# Designing a minibinder against an ArnR1-like winged helix domain

The target is an ArnR1-like winged helix-turn-helix domain-containing protein from a Candidatus Bathyarchaeota archaeon, possibly a single domain of it. The site is a largely helical surface where aromatic and aliphatic side chains lie among lysines. The 65-residue binder meets it mainly through helices 1 and 2.

Target sequence: MAFERKFQLVKAVLLKLEKKPMRWTPLLKAMIQECGSPPRLYYTLKFLEKNGFAEKILIKDKPHWNITPKGRELLKALLFDAKN

Starting binder: MSEEEKEDLKIAEDLIEELIKKRKESESEEEKKSYKKAAKLLIKAMKESGRADPEEINYLLYLLN

All structures and binding outcomes here come from prediction, and none has been measured. Each round mutates the template, meaning the best design so far, and is compared with it.

## Helix 1 and the hydrophobic center

Round 1 tests K22Y/L41F/L42G/R51M. In the template, K22 touches target F7, L41 meets target E73 and L74, L42 rests against target F47, F53 and L74, and R51 hydrogen-bonds to target N51. The variant is a far poorer predicted binder, with no reliable pose. Glycine removes a central hydrophobic side chain and may weaken helix 2, though any of the mutations could contribute.

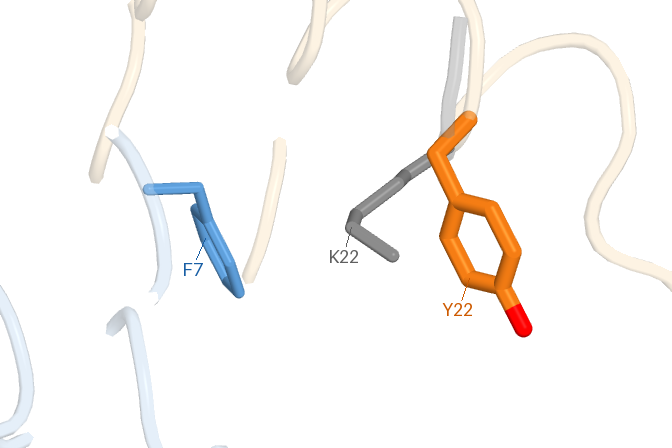
K22Y near target F7, with the variant laid onto the earlier pose, the old side chain gray, the new one orange and the target blue. The close-ups each come from a single predicted structure, whose polar contacts are dashed; only those that persist from model to model count as bonds in the text.

Round 2 introduces I11V/L15M/L42Y/S49P. Binder I11, L15 and L42 all surround target F47, while S49 only grazes target K50. The set is computed to be unfavorable, and its pose is uncertain. Tyrosine may crowd the center, or proline may distort helix 2.

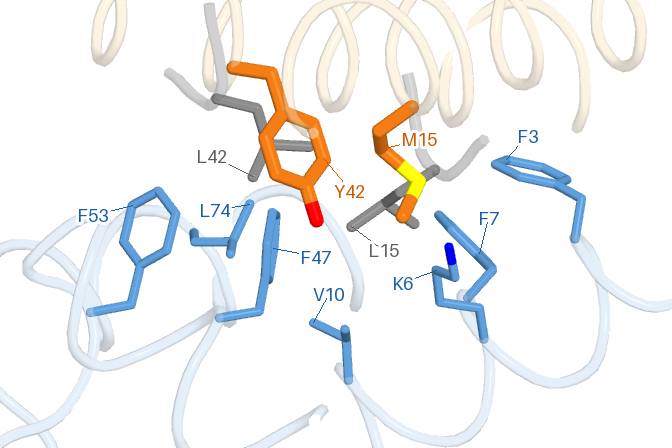
L42Y and L15M with target F3, K6, F7, V10, F47, F53 and L74.

Round 3 makes the single mutation I11Y, replacing an isoleucine that lies against target Y43 and F47. The result is a far better predicted binder and becomes the template. Tyrosine keeps F47, reaches target K6 and hydrogen-bonds to target T44, while binder E18 gains a hydrogen bond to the K6 backbone. A ring with a hydroxyl tip seems well suited to this partly polar spot.

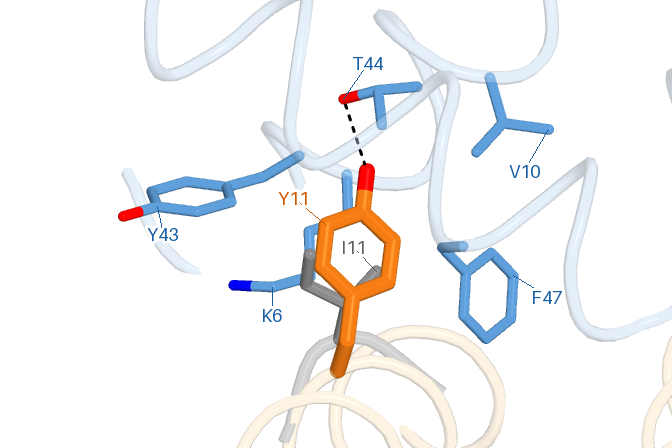
I11Y among target K6, V10, Y43, T44 and F47.

In round 4, E18A removes a glutamate that touches target F3, E4, K6 and F7 and hydrogen-bonds to the backbone of the last two. This is computed to be unfavorable. Alanine reaches only F3. The carboxylate probably secures the start of the target's first helix, where exposed backbone amides welcome a negative charge.

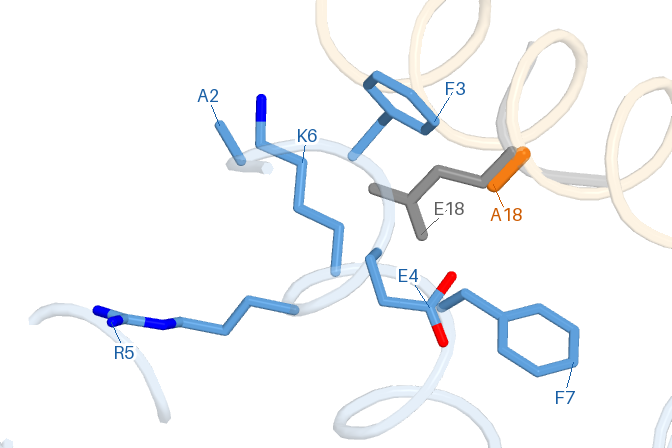
E18A beside target residues A2 through F7.

Round 5 pairs E7R/L15V. Binder E7 has no lasting contact, and L15 touches target K6, F7 and F47. Predicted binding is essentially unchanged, so the template stays. Arginine reaches target Y43 while the shorter valine loses F47, and the effects may cancel or both be small.

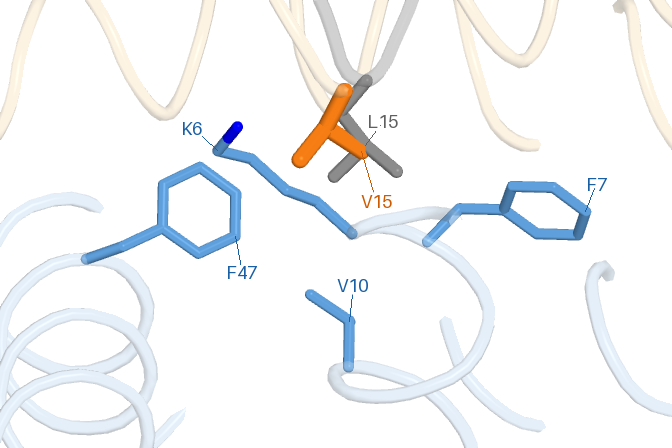
L15V with target K6, F7, V10 and F47.

Round 6 combines E7R/L19I/K21R/R51Q. Here E7 is free, L19 touches target F7, K21 meets target F3 and forms a salt bridge with target E4, and R51 brushes target K50 and N51. The combination is computed to be favorable and is carried forward. R7 lies against target Y43, I19 adds target L78, R21 keeps the salt bridge, and Q51 hydrogen-bonds to N51. Binder S34 and Y35 also gain contacts, suggesting a closer fit for helix 2, but no mutation can be credited alone.

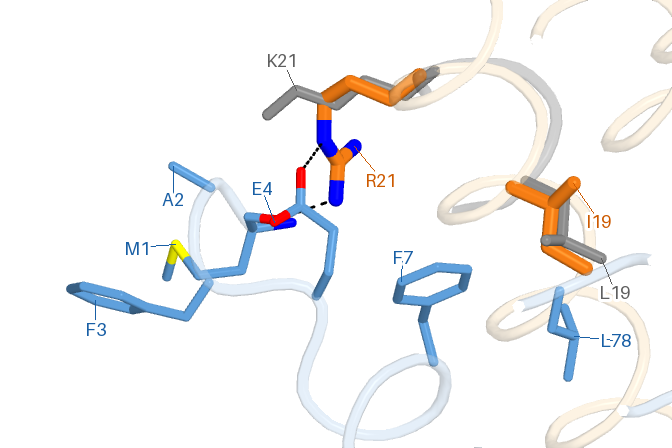
K21R and L19I near target M1 through E4, F7 and L78.

## The rim and the face of target F47

Round 7 applies S34F/L41K. S34 hydrogen-bonds to the backbone of target A77 and touches target F80, while L41 covers target E73 and L74. The variant is a poorer predicted binder. F34 contacts target F7, L78 and F80 but cannot make the side-chain hydrogen bond, and K41 touches only A77. Salt bridges from helix 1 to target K6 and K50 also disappear, so the added bulk may displace the binder.

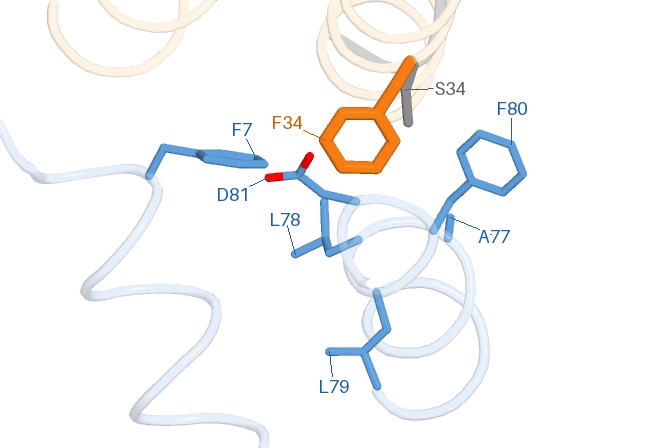
S34F with target F7 and A77 through D81, the old binder laid onto the new pose.

In round 8, E4N/E31M replaces two binder glutamates, the first paired with target K50 and the second resting on target F80. The change is computed to be unfavorable. N4 merely skims target Y43, while M31 keeps F80 and adds target D81. Losing negative charge beside a lysine-rich surface is a plausible cause.

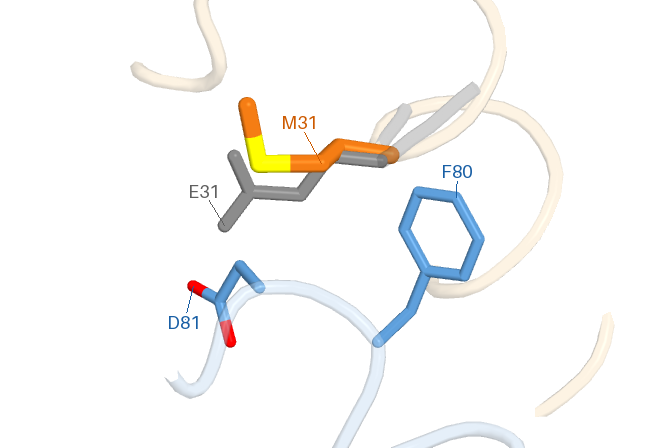
E31M beside target F80 and D81.

Round 9 tries A12L/E48Q, where A12 touches target F47 and E48 forms a salt bridge with target K70. Predicted binding holds about level, and the template is retained. L12 extends to target N51, Q48 scarcely reaches K70, and binder L42 loses F47. The salt bridge appears dispensable, unless leucine compensates for it.

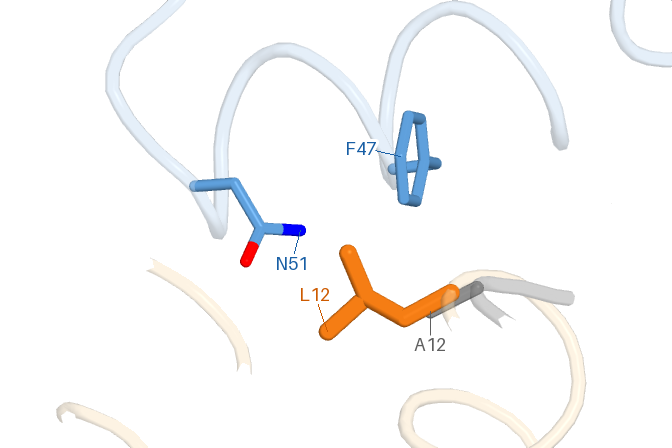
A12L with target F47 and N51.

Round 10 examines A12Y/E31D, at positions facing target F47 and F80 respectively. This variant is a far poorer predicted binder. Y12 keeps F47 and hydrogen-bonds to target N51, and D31 still touches F80. However, binder Y11 loses its packing against target T44, and E18 its hydrogen bond to the target K6 backbone. A ring at position 12 may push helix 1 out of place, although the aspartate's share is unknown.

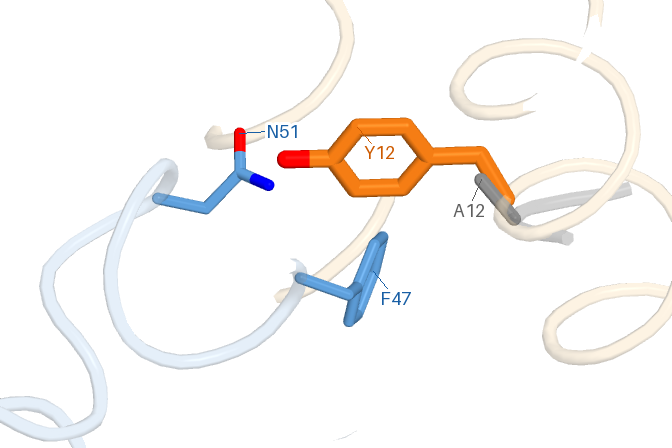
A12Y with target F47 and N51.

## Contacts along both helices

Round 11 makes Y11E/R21K. Y11 spans target K6, T44 and F47, and R21 pairs with target E4. The pair is computed to be strongly unfavorable. E11 hardly reaches K6, K21 has no stable partner, and salt bridges to target K6 and K50 vanish. Since lysine occupied position 21 in earlier templates, loss of the tyrosine is the likelier cause.

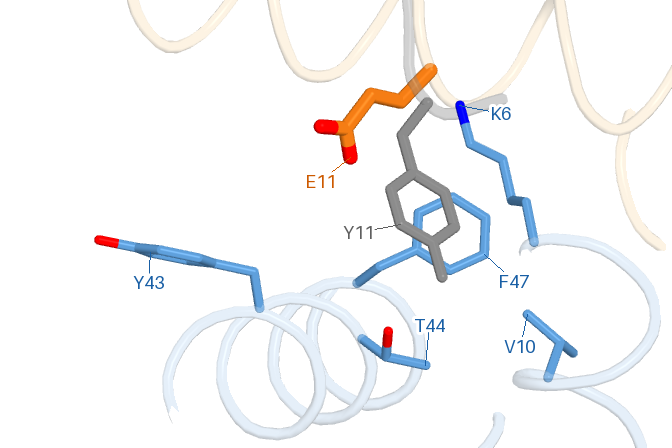
Y11E among target K6, V10, Y43, T44 and F47.

Round 12 brings E13I/L42I. E13 makes no persistent target contact, whereas L42 sits against target F47, F53 and L74. The design is a better predicted binder and takes over as the template. I42 has the same partners and I13 has none, while at target K50 binder D8 gains a contact and binder E4 loses its salt bridge. These contacts do not explain the gain, which could reflect a subtler fit or a change within the binder.

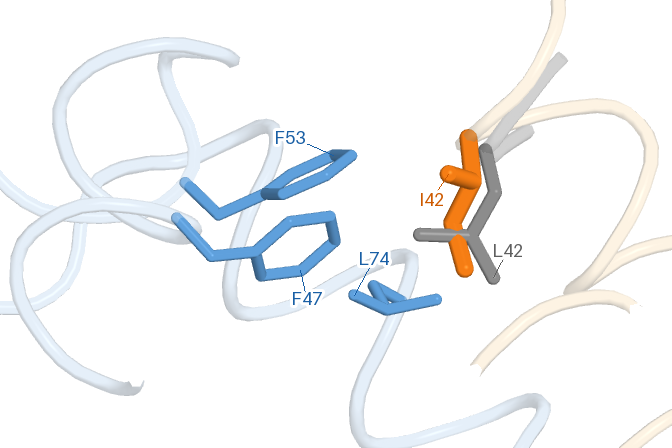
L42I against target F47, F53 and L74.

Round 13 tests E25L/E30K/E31D/L41D. E25 lies near the like-charged target E4, E30 and E31 touch target F80, and L41 meets target E73 and L74. Together the mutations are computed to be highly unfavorable. L25 has no partner, K30 keeps F80, and both aspartates make only faint contact. D41 puts a negative charge near E73 and withdraws hydrophobic cover from L74, which may outweigh any relief of repulsion at position 25.

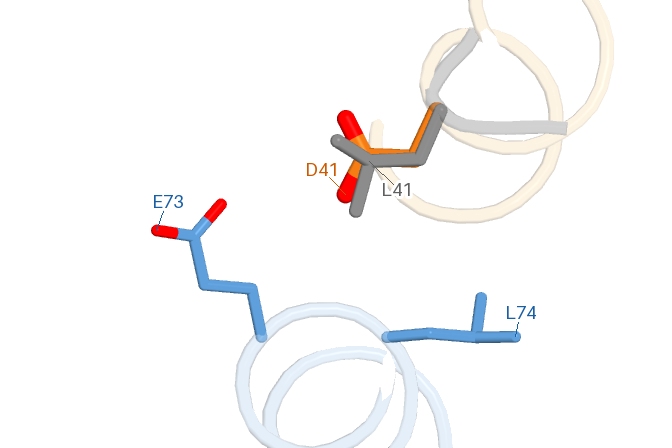
L41D facing target E73 and L74.

In round 14, R7F alone replaces the arginine lying against target Y43. A poorer predicted binder results. Phenylalanine still touches Y43, but binder Y11 loses that residue, I42 loses target F47, and D8 loses contact with target K50. The rigid ring may shift the binder at an edge that accommodates flexible arginine more easily.

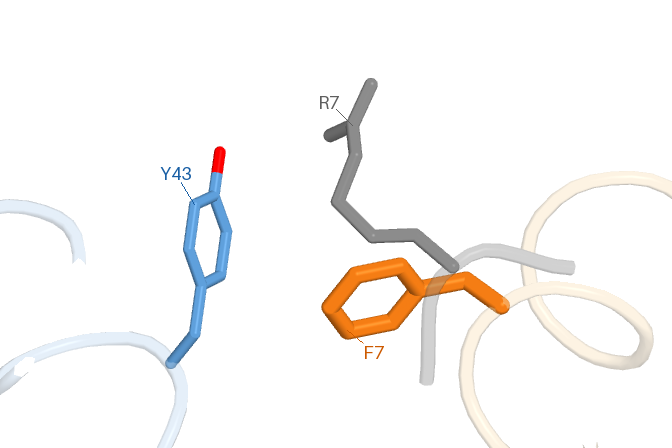
R7F beside target Y43.

Round 15 introduces E18P/I19V/E30V/A45N. E18 hydrogen-bonds to the backbone of target R5, K6 and F7, I19 touches target F7 and L78, E30 meets target F80, and A45 fits against target N51 and F53. The set is computed to be very unfavorable, and no dependable pose emerges. Proline removes the carboxylate and probably bends helix 1, though its effect is not isolated.

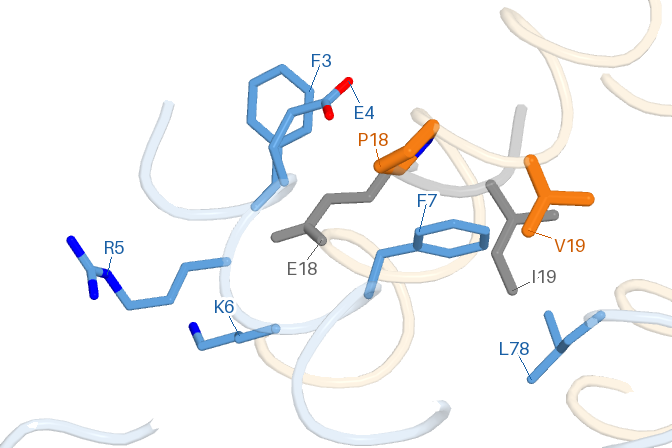
E18P and I19V with target F3 through F7 and L78.

Round 16 combines R7H/E18S/K22R/L41K. R7 touches target Y43, E18 holds the target backbone from R5 to F7, K22 meets target E4 and F7, and L41 covers target E73 and L74. The variant is a much poorer predicted binder. H7 and K41 keep those partners and R22 keeps F7, but S18 reaches only target F3, bonding to its backbone. As with alanine, a short side chain at 18 seems unable to replace glutamate, though the other mutations may add to the loss.

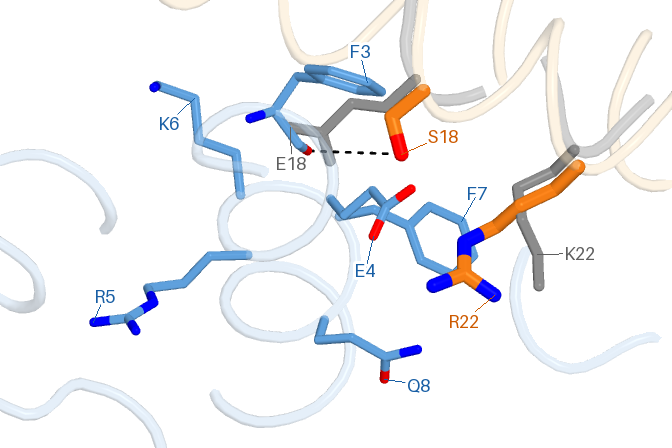
E18S and K22R with target residues F3 through Q8.

## The resulting design

The best design comes from round 12 and carries E7R/I11Y/E13I/L19I/K21R/L42I/R51Q. It is a far better predicted binder than the starting design, and its interface is modelled with confidence.

Final binder: MSEEEKRDLKYAIDLIEEIIRKRKESESEEEKKSYKKAAKLIIKAMKESGQADPEEINYLLYLLN

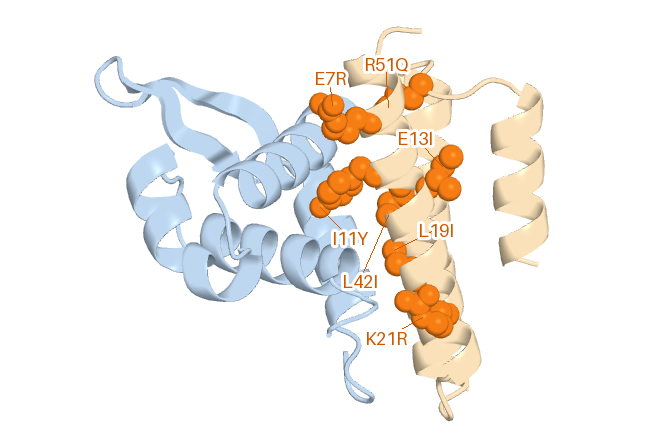
The whole final complex, with the target pale blue, the binder pale orange and side chains that differ from the start as orange spheres.

## What the target wants

The predictions favor two helix 1 residues most clearly, each supported by a single mutation. Tyrosine at binder position 11 lies against target F47 and hydrogen-bonds to target T44. Glutamate at position 18 binds the backbone at the start of the target's first helix.

Around them, the favored design places aliphatic side chains at binder positions 15, 19, 41 and 42, covering target F7, F47, F53, L74 and L78. It keeps alanine at 12 and 45, although leucine at 12 appears tolerated. At the rim, binder acids face target K6, K46, K50 and K70, R21 pairs with target E4, and S34 and Q51 supply hydrogen bonds. Most of these preferences rest on combined mutations and are less certain.

The predictions argue against phenylalanine at binder position 7 and a short side chain at 18. More tentatively, they disfavor an acid at 11, aromatic bulk at 12, 34 or 42, a charge at 41, and glycine or proline within the contacting helices.